# Fitting a helical minibinder to a Streptomyces toxin domain protein

The target was a polymorphic toxin type 44 domain-containing protein from Streptomyces, possibly represented here by a single domain. Its binding site was a helical surface rich in leucine and glycine, bordered by loops and several charged side chains.

Target sequence: MDGNVAETWIFEEMKRSAKSDTVGQIRSLLDKPEWYEFGRNYGSDINAALTMWGVKVAPGQDWDHKPLLQERYDLQTLDDYYFKQPGTNREVFYDIYSDVHYGYVGRAAGFDADTLIKGASLGETLLTGDDDQGDQITMRVGMDLYDKYGDNLTEEQLRQGINDAMDRMEQAQRNGENVPQVGNRK

Starting binder, 68 residues: DEAYLRDLRDFLTNQWNSQRSNLKSIASSLPEGDEARKQIELAIYINSIVFVLLFDMFLEYARRRYGR

Co-folded model of the target and the binder:
Amino acid sequence: MDGNVAETWIFEEMKRSAKSDTVGQIRSLLDKPEWYEFGRNYGSDINAALTMWGVKVAPGQDWDHKPLLQERYDLQTLDDYYFKQPGTNREVFYDIYSDVHYGYVGRAAGFDADTLIKGASLGETLLTGDDDQGDQITMRVGMDLYDKYGDNLTEEQLRQGINDAMDRMEQAQRNGENVPQVGNRK
Amino acid sequence: DEAYLRDLRDFLTNQWNSQRSNLKSIASSLPEGDEARKQIELAIYINSIVFVLLFDMFLEYARRRYGR
């Protein structure tokens, strides 16, 4: 598949999700002064924020972009799931777009990186019994994009972030890690 | 007291596992593809993740208060 169309679409999704009422509500629950964390309501607010996040990112829910990408681009064969980076022989597995959205929007909501990674890792382990390095790399790139650019992220900056994620995944492959999400055309 | 915190952790974990087991039993009593079953399974999934994350935050708070 052509990576340009997926990048444009997920960019618009990231902007919309980060501006959503849901992110605003999670921010309100999490953005508390330090003294509040010793109050009786702090655990309840964290529970509410995590539950709202889970309802959005759980399988088949609004911010689970893997099924949306499959339907949008009619992904059928394994080769269809790999998206070609424009101007290169490099291709990336479709979940990168979902992972970058998760990381970007998660930081916009106010969750720290460890919480987002642990949540995703627990979810994948519950579904598949395994958790791979590639998903963490791409989620962290999404987090870095929000931390660096916030709401002012441009599509060109997203593309550079995706290129950086591919570079990190290729380096992890060279180090012997199991990161099947990036490859070259055969 | 480390022993108290360990006992509280074990109690909460056991109570949560019991509730999760009951929900799984209810879901299993419904046909595959049933919408109520799907919603119960989704709730178990979300709650499982949220419980672990909250429990980790509780332990981190306790370590900060009593830690070395």

All structures and binding outcomes here were computed, and none came from an experiment. The starting binder laid its second helix across the site. A script chose substitutions, and each variant was built on, and compared with, the best design so far.

## The middle of helix 2

The first variant was L53F+L54G. Binder L53 had rested against target L50, K118, G119 and L122, and binder L54 against target I46, N47 and L50. The result was a predicted loss, and the pair was dropped. The model could not place this binder with confidence. Phenylalanine may have crowded the surface, or glycine may have removed packing and loosened the helix.

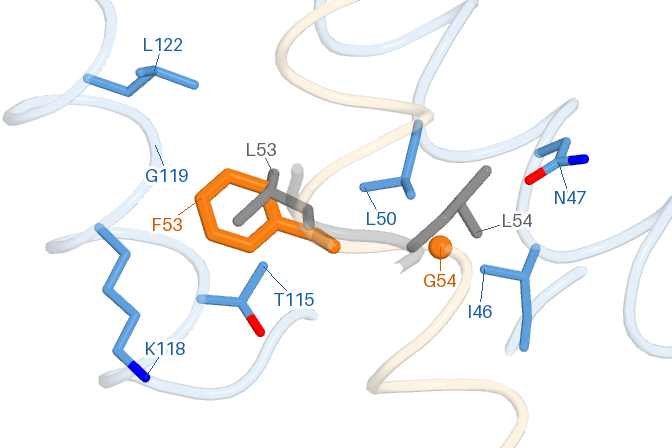
L53F+L54G beside target I46, N47, L50, T115, K118, G119 and L122, with old side chains in gray, new ones in orange and target residues in blue. These views use one predicted model apiece and draw its polar contacts as dashes; the text follows the consensus of the predictions, so the two can differ.

D56E lengthened a binder aspartate that only grazed target K118. Predicted binding was essentially unchanged, so the starting design stayed. The glutamate reached far enough for a salt bridge with that lysine, but such pairs can earn little when water competes for both charges.

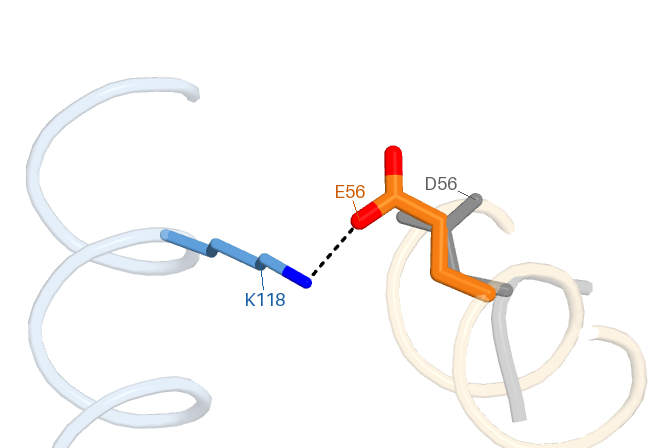
D56E beside target K118.

## Helix 1 and the flank of helix 2

L8M+S28A changed two residues in binder helix 1, neither in steady contact with the target. This variant was predicted to bind more tightly and became the best design so far. Binder M8 now brushed target F38 and G39, while binder A28 made no lasting contact. Methionine's reach or alanine's preference for helices could have helped, but neither was tested alone.

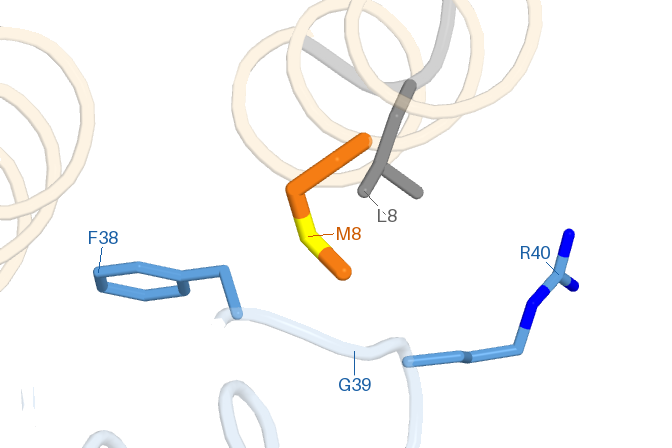
L8M near target F38, G39 and R40, with the old binder laid onto the new pose.

S48Y replaced a small binder serine that had lightly touched target L126. It brought a predicted gain and was kept. The tyrosine lay against target L122 and L126, although binder I49 lost contact with target G123, and binder L53 with target L122. Covering the leucines with a broad ring probably outweighed those losses.

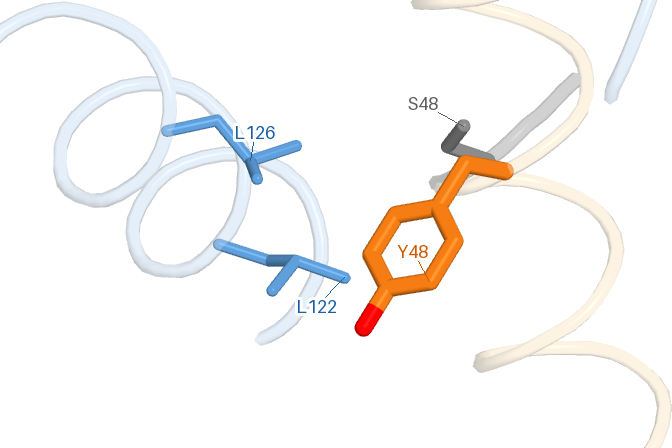
S48Y beside target L122 and L126.

## Along the length of helix 2

F58I put a branched aliphatic side chain in place of the binder ring that met target F38. By the model, the variant was far less likely to bind, and it was discarded. No reliable pose emerged. Contact between the two rings may have mattered, and the shorter isoleucine might not have bridged the gap.

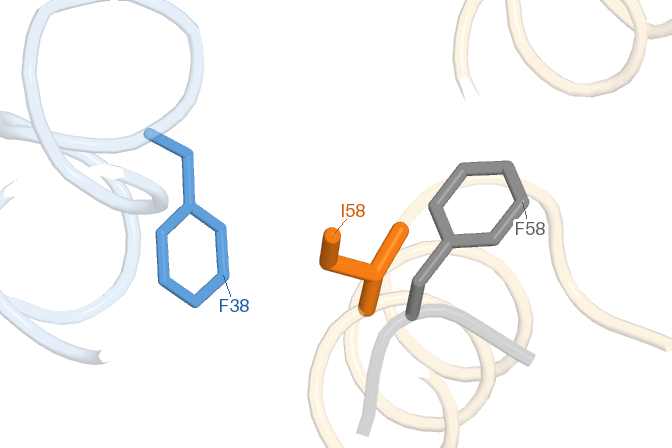
F58I beside target F38.

I40V trimmed a binder residue that had no persistent contact with the target. The substitution was predicted to stabilize the complex and was carried forward. Valine made no steady contact either, so the interface did not explain the gain.

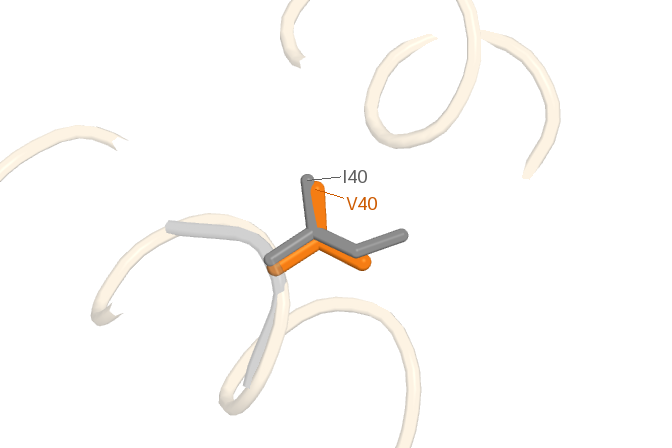
I40V in the binder, with no target residue close enough to be drawn.

V50Q introduced an amide where the binder's valine had sat against target N47 and L50. A large predicted loss followed, and valine stayed. Glutamine still touched target L50 and hydrogen bonded to target N47 and T51. Elsewhere, binder D56 settled against target K118, but binder Y48 and I49 both lost target L122. The new hydrogen bonds probably did not repay the cost of fitting a longer, polar group into a snug space.

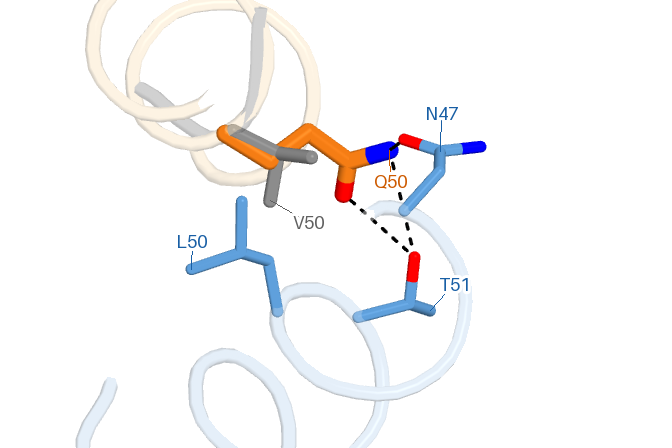
V50Q among target N47, L50 and T51.

## The loop around target F38

Y4W+Y61R altered two binder tyrosines at target F38: the first had hydrogen bonded to its backbone, and the second had leaned against it. The pair was predicted to bind much more weakly and was not kept. Binder W4 touched target F38 without the hydrogen bond. Binder R61 made a salt bridge with target E37 and hydrogen bonds to that residue's backbone and to target Y42. Target F38 gained binder R65 but lost binder F58, and binder M8 left target G39. The added polar contacts apparently could not replace the original arrangement, though either substitution could have been responsible.

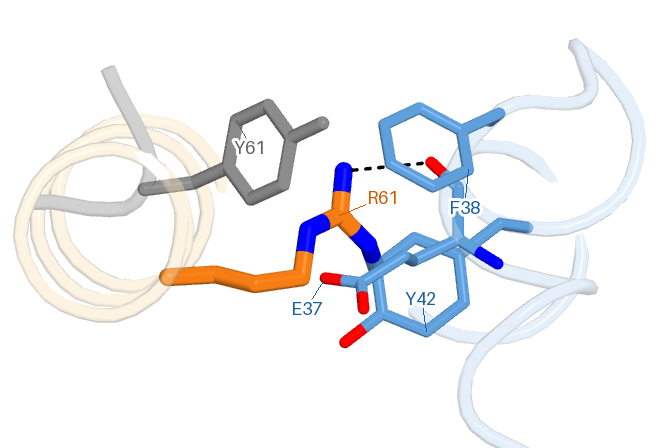
Y61R beside target E37, F38 and Y42.

## The hydrophobic center and its surroundings

I46M exchanged one hydrophobic side chain for another where the binder met target G54, V55 and A58. It was predicted to destabilize the complex greatly, so isoleucine remained. Methionine touched the same residues, and binder Y48 lost target L122. These small differences hardly explained so large a loss, though the compact isoleucine may have fitted the shallow surface better.

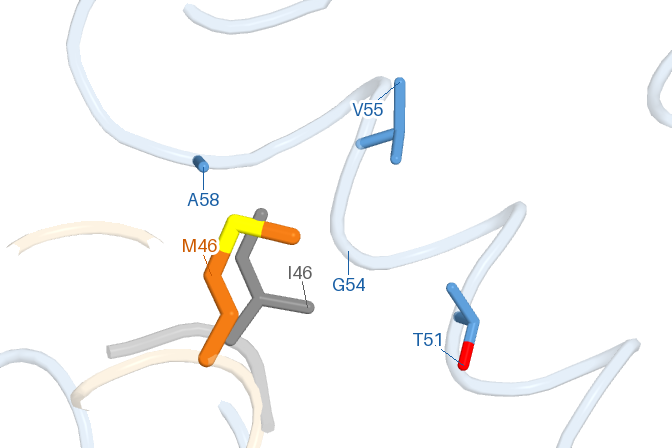
I46M near target T51, G54, V55 and A58.

Y4P+Y45L+L53F involved both helices. Binder Y4 had hydrogen bonded to the backbone of target F38. Binder Y45 had covered target P59, G123, L126 and L127, with a hydrogen bond to the glycine's backbone, and binder L53 had met target L50, T115, K118 and G119. The predicted loss was large, and the variant was set aside. Its pose was uncertain. Losing either tyrosine could have hurt, as could phenylalanine's bulk, but L53F again came with other substitutions and could not be judged separately.

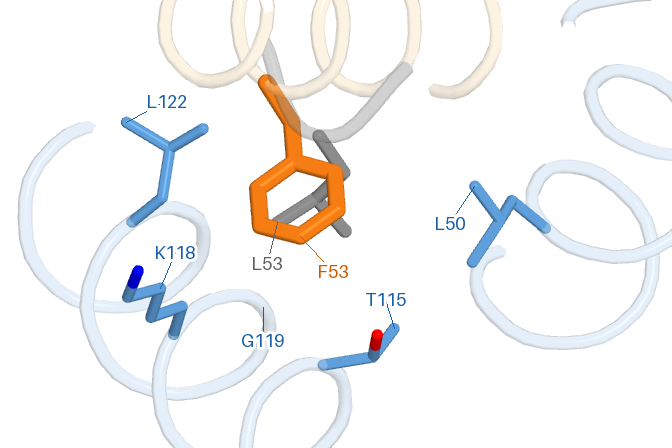
L53F among target L50, T115, K118, G119 and L122.

I49K placed a charge where the binder's isoleucine had touched target L122 and L126. The model made this variant much less likely to bind, and it was dropped. Lysine kept contact with target L122 and hydrogen bonded to the backbone of target S121, but the binder shifted. Binder Q15, Q39 and L42 found new contacts, while binder Y4, M8 and Y45 each lost an existing one. The leucine patch probably could not accommodate a charge in the original pose.

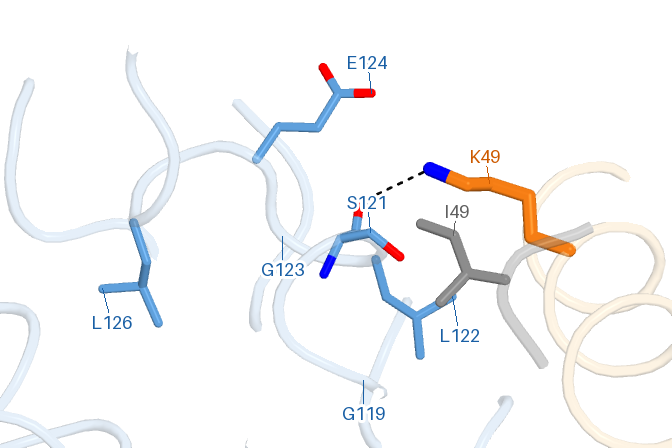
I49K near target G119, S121, L122, G123, E124 and L126.

In M8F+F11D+V50H, the binder's methionine had touched target G39 and R40, its phenylalanine target R40, and its valine target N47 and L50. Binding was predicted to be far weaker, and none of the three was retained. There was no dependable pose to inspect. Histidine, like glutamine earlier, may have been too large and polar for binder position 50, but the helix 1 substitutions could also have contributed.

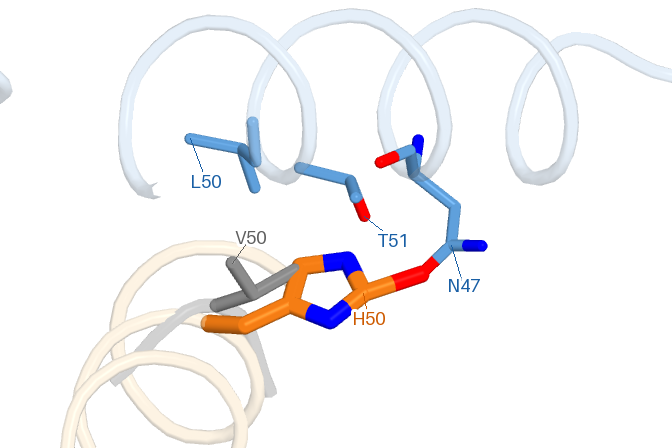
V50H among target N47, L50 and T51.

## Charged and aromatic residues around the rim

R65L removed the binder arginine that formed a salt bridge with target E37. This produced a large predicted loss, so arginine stayed. Leucine made no steady contact with the target, suggesting that this edge favored a long, positively charged side chain.

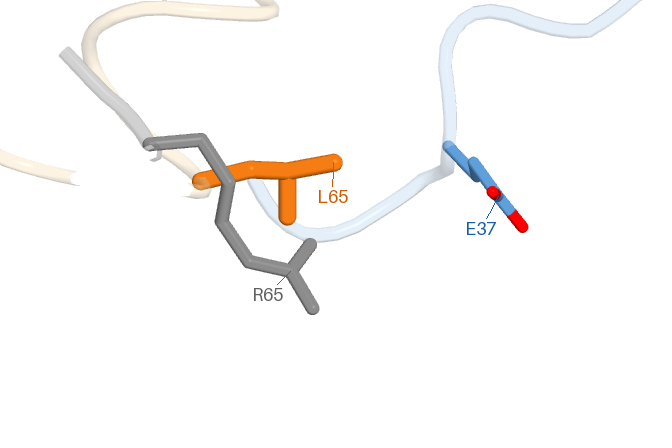
R65L near target E37.

Y4F+Y45W+F58P changed three binder aromatics. The tyrosines had hydrogen bonded to the backbones of target F38 and G123, respectively, with the second also covering target P59, L126 and L127. The phenylalanine had rested on target F38. The combination was predicted to destabilize the complex severely and was discarded. The model found no convincing placement. Both hydroxyl groups were gone and proline probably disturbed helix 2, but their effects could not be separated.

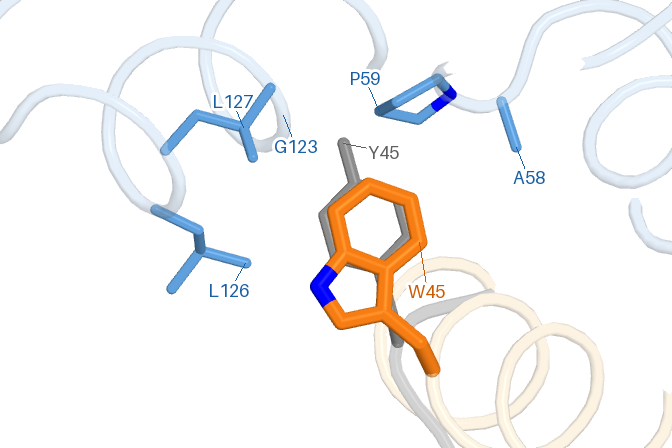
Y45W near target A58, P59, G123, L126 and L127.

W16Y+Q19S+D56E changed two binder helix 1 residues without steady target contacts, plus the aspartate that skimmed target K118. The variant was predicted to bind more tightly and was kept. Binder Y16 and S19 stayed out of the interface, while binder E56 again formed a salt bridge with target K118. Since D56E alone had made no clear difference earlier, the gain may have come from helix 1 or from the combination in this newer background.

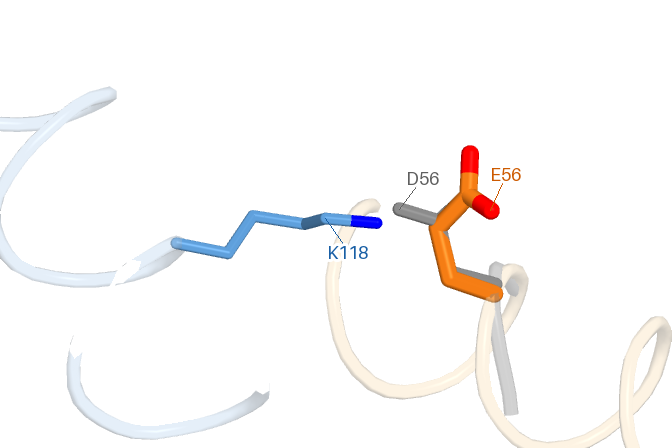
D56E beside target K118.

## What this target wants from a binder

The best design overall carried L8M+W16Y+Q19S+S28A+I40V+S48Y+D56E. It had a confidently modelled interface and was predicted to bind far more tightly than the start.

Final sequence: DEAYLRDMRDFLTNQYNSSRSNLKSIAASLPEGDEARKQVELAIYINYIVFVLLFEMFLEYARRRYGR

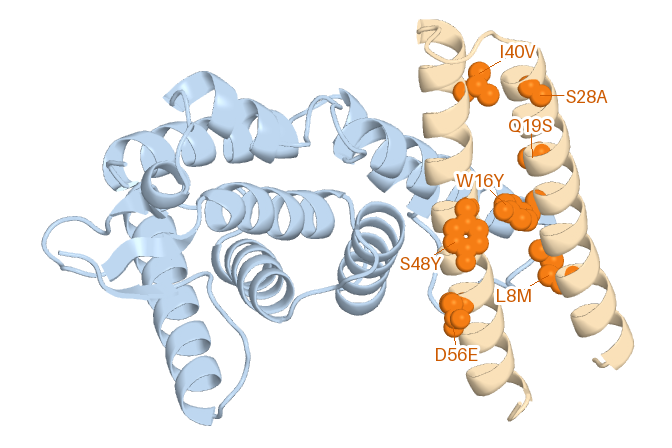
The whole final complex, with the target in pale blue, the binder in pale orange and side chains that differ from the start as orange spheres.

The predictions favored a hydrophobic face on binder helix 2, built around Y45, I46, I49, V50, L53 and L54. Single substitutions supported compact, branched side chains at binder positions 46, 49 and 50, and tyrosine at 48 beside the target's leucines. Evidence for keeping binder Y45, L53 and L54 came only from combined substitutions.

Around target F38, the model favored an aromatic ring at binder position 58, accompanied in the best design by binder Y4, M8 and Y61. It also preferred arginine to leucine at binder position 65, although that salt bridge to target E37 was not among the final contacts. Binder E56 suited target K118 without a demonstrated benefit of its own, and I40V showed that positions outside the interface could matter.

The predictions argued against polar or charged groups in the hydrophobic center, methionine at binder position 46 and, less directly, glycine or proline within helix 2. New hydrogen bonds and salt bridges did not rescue predicted binding in variants that disturbed the existing packing.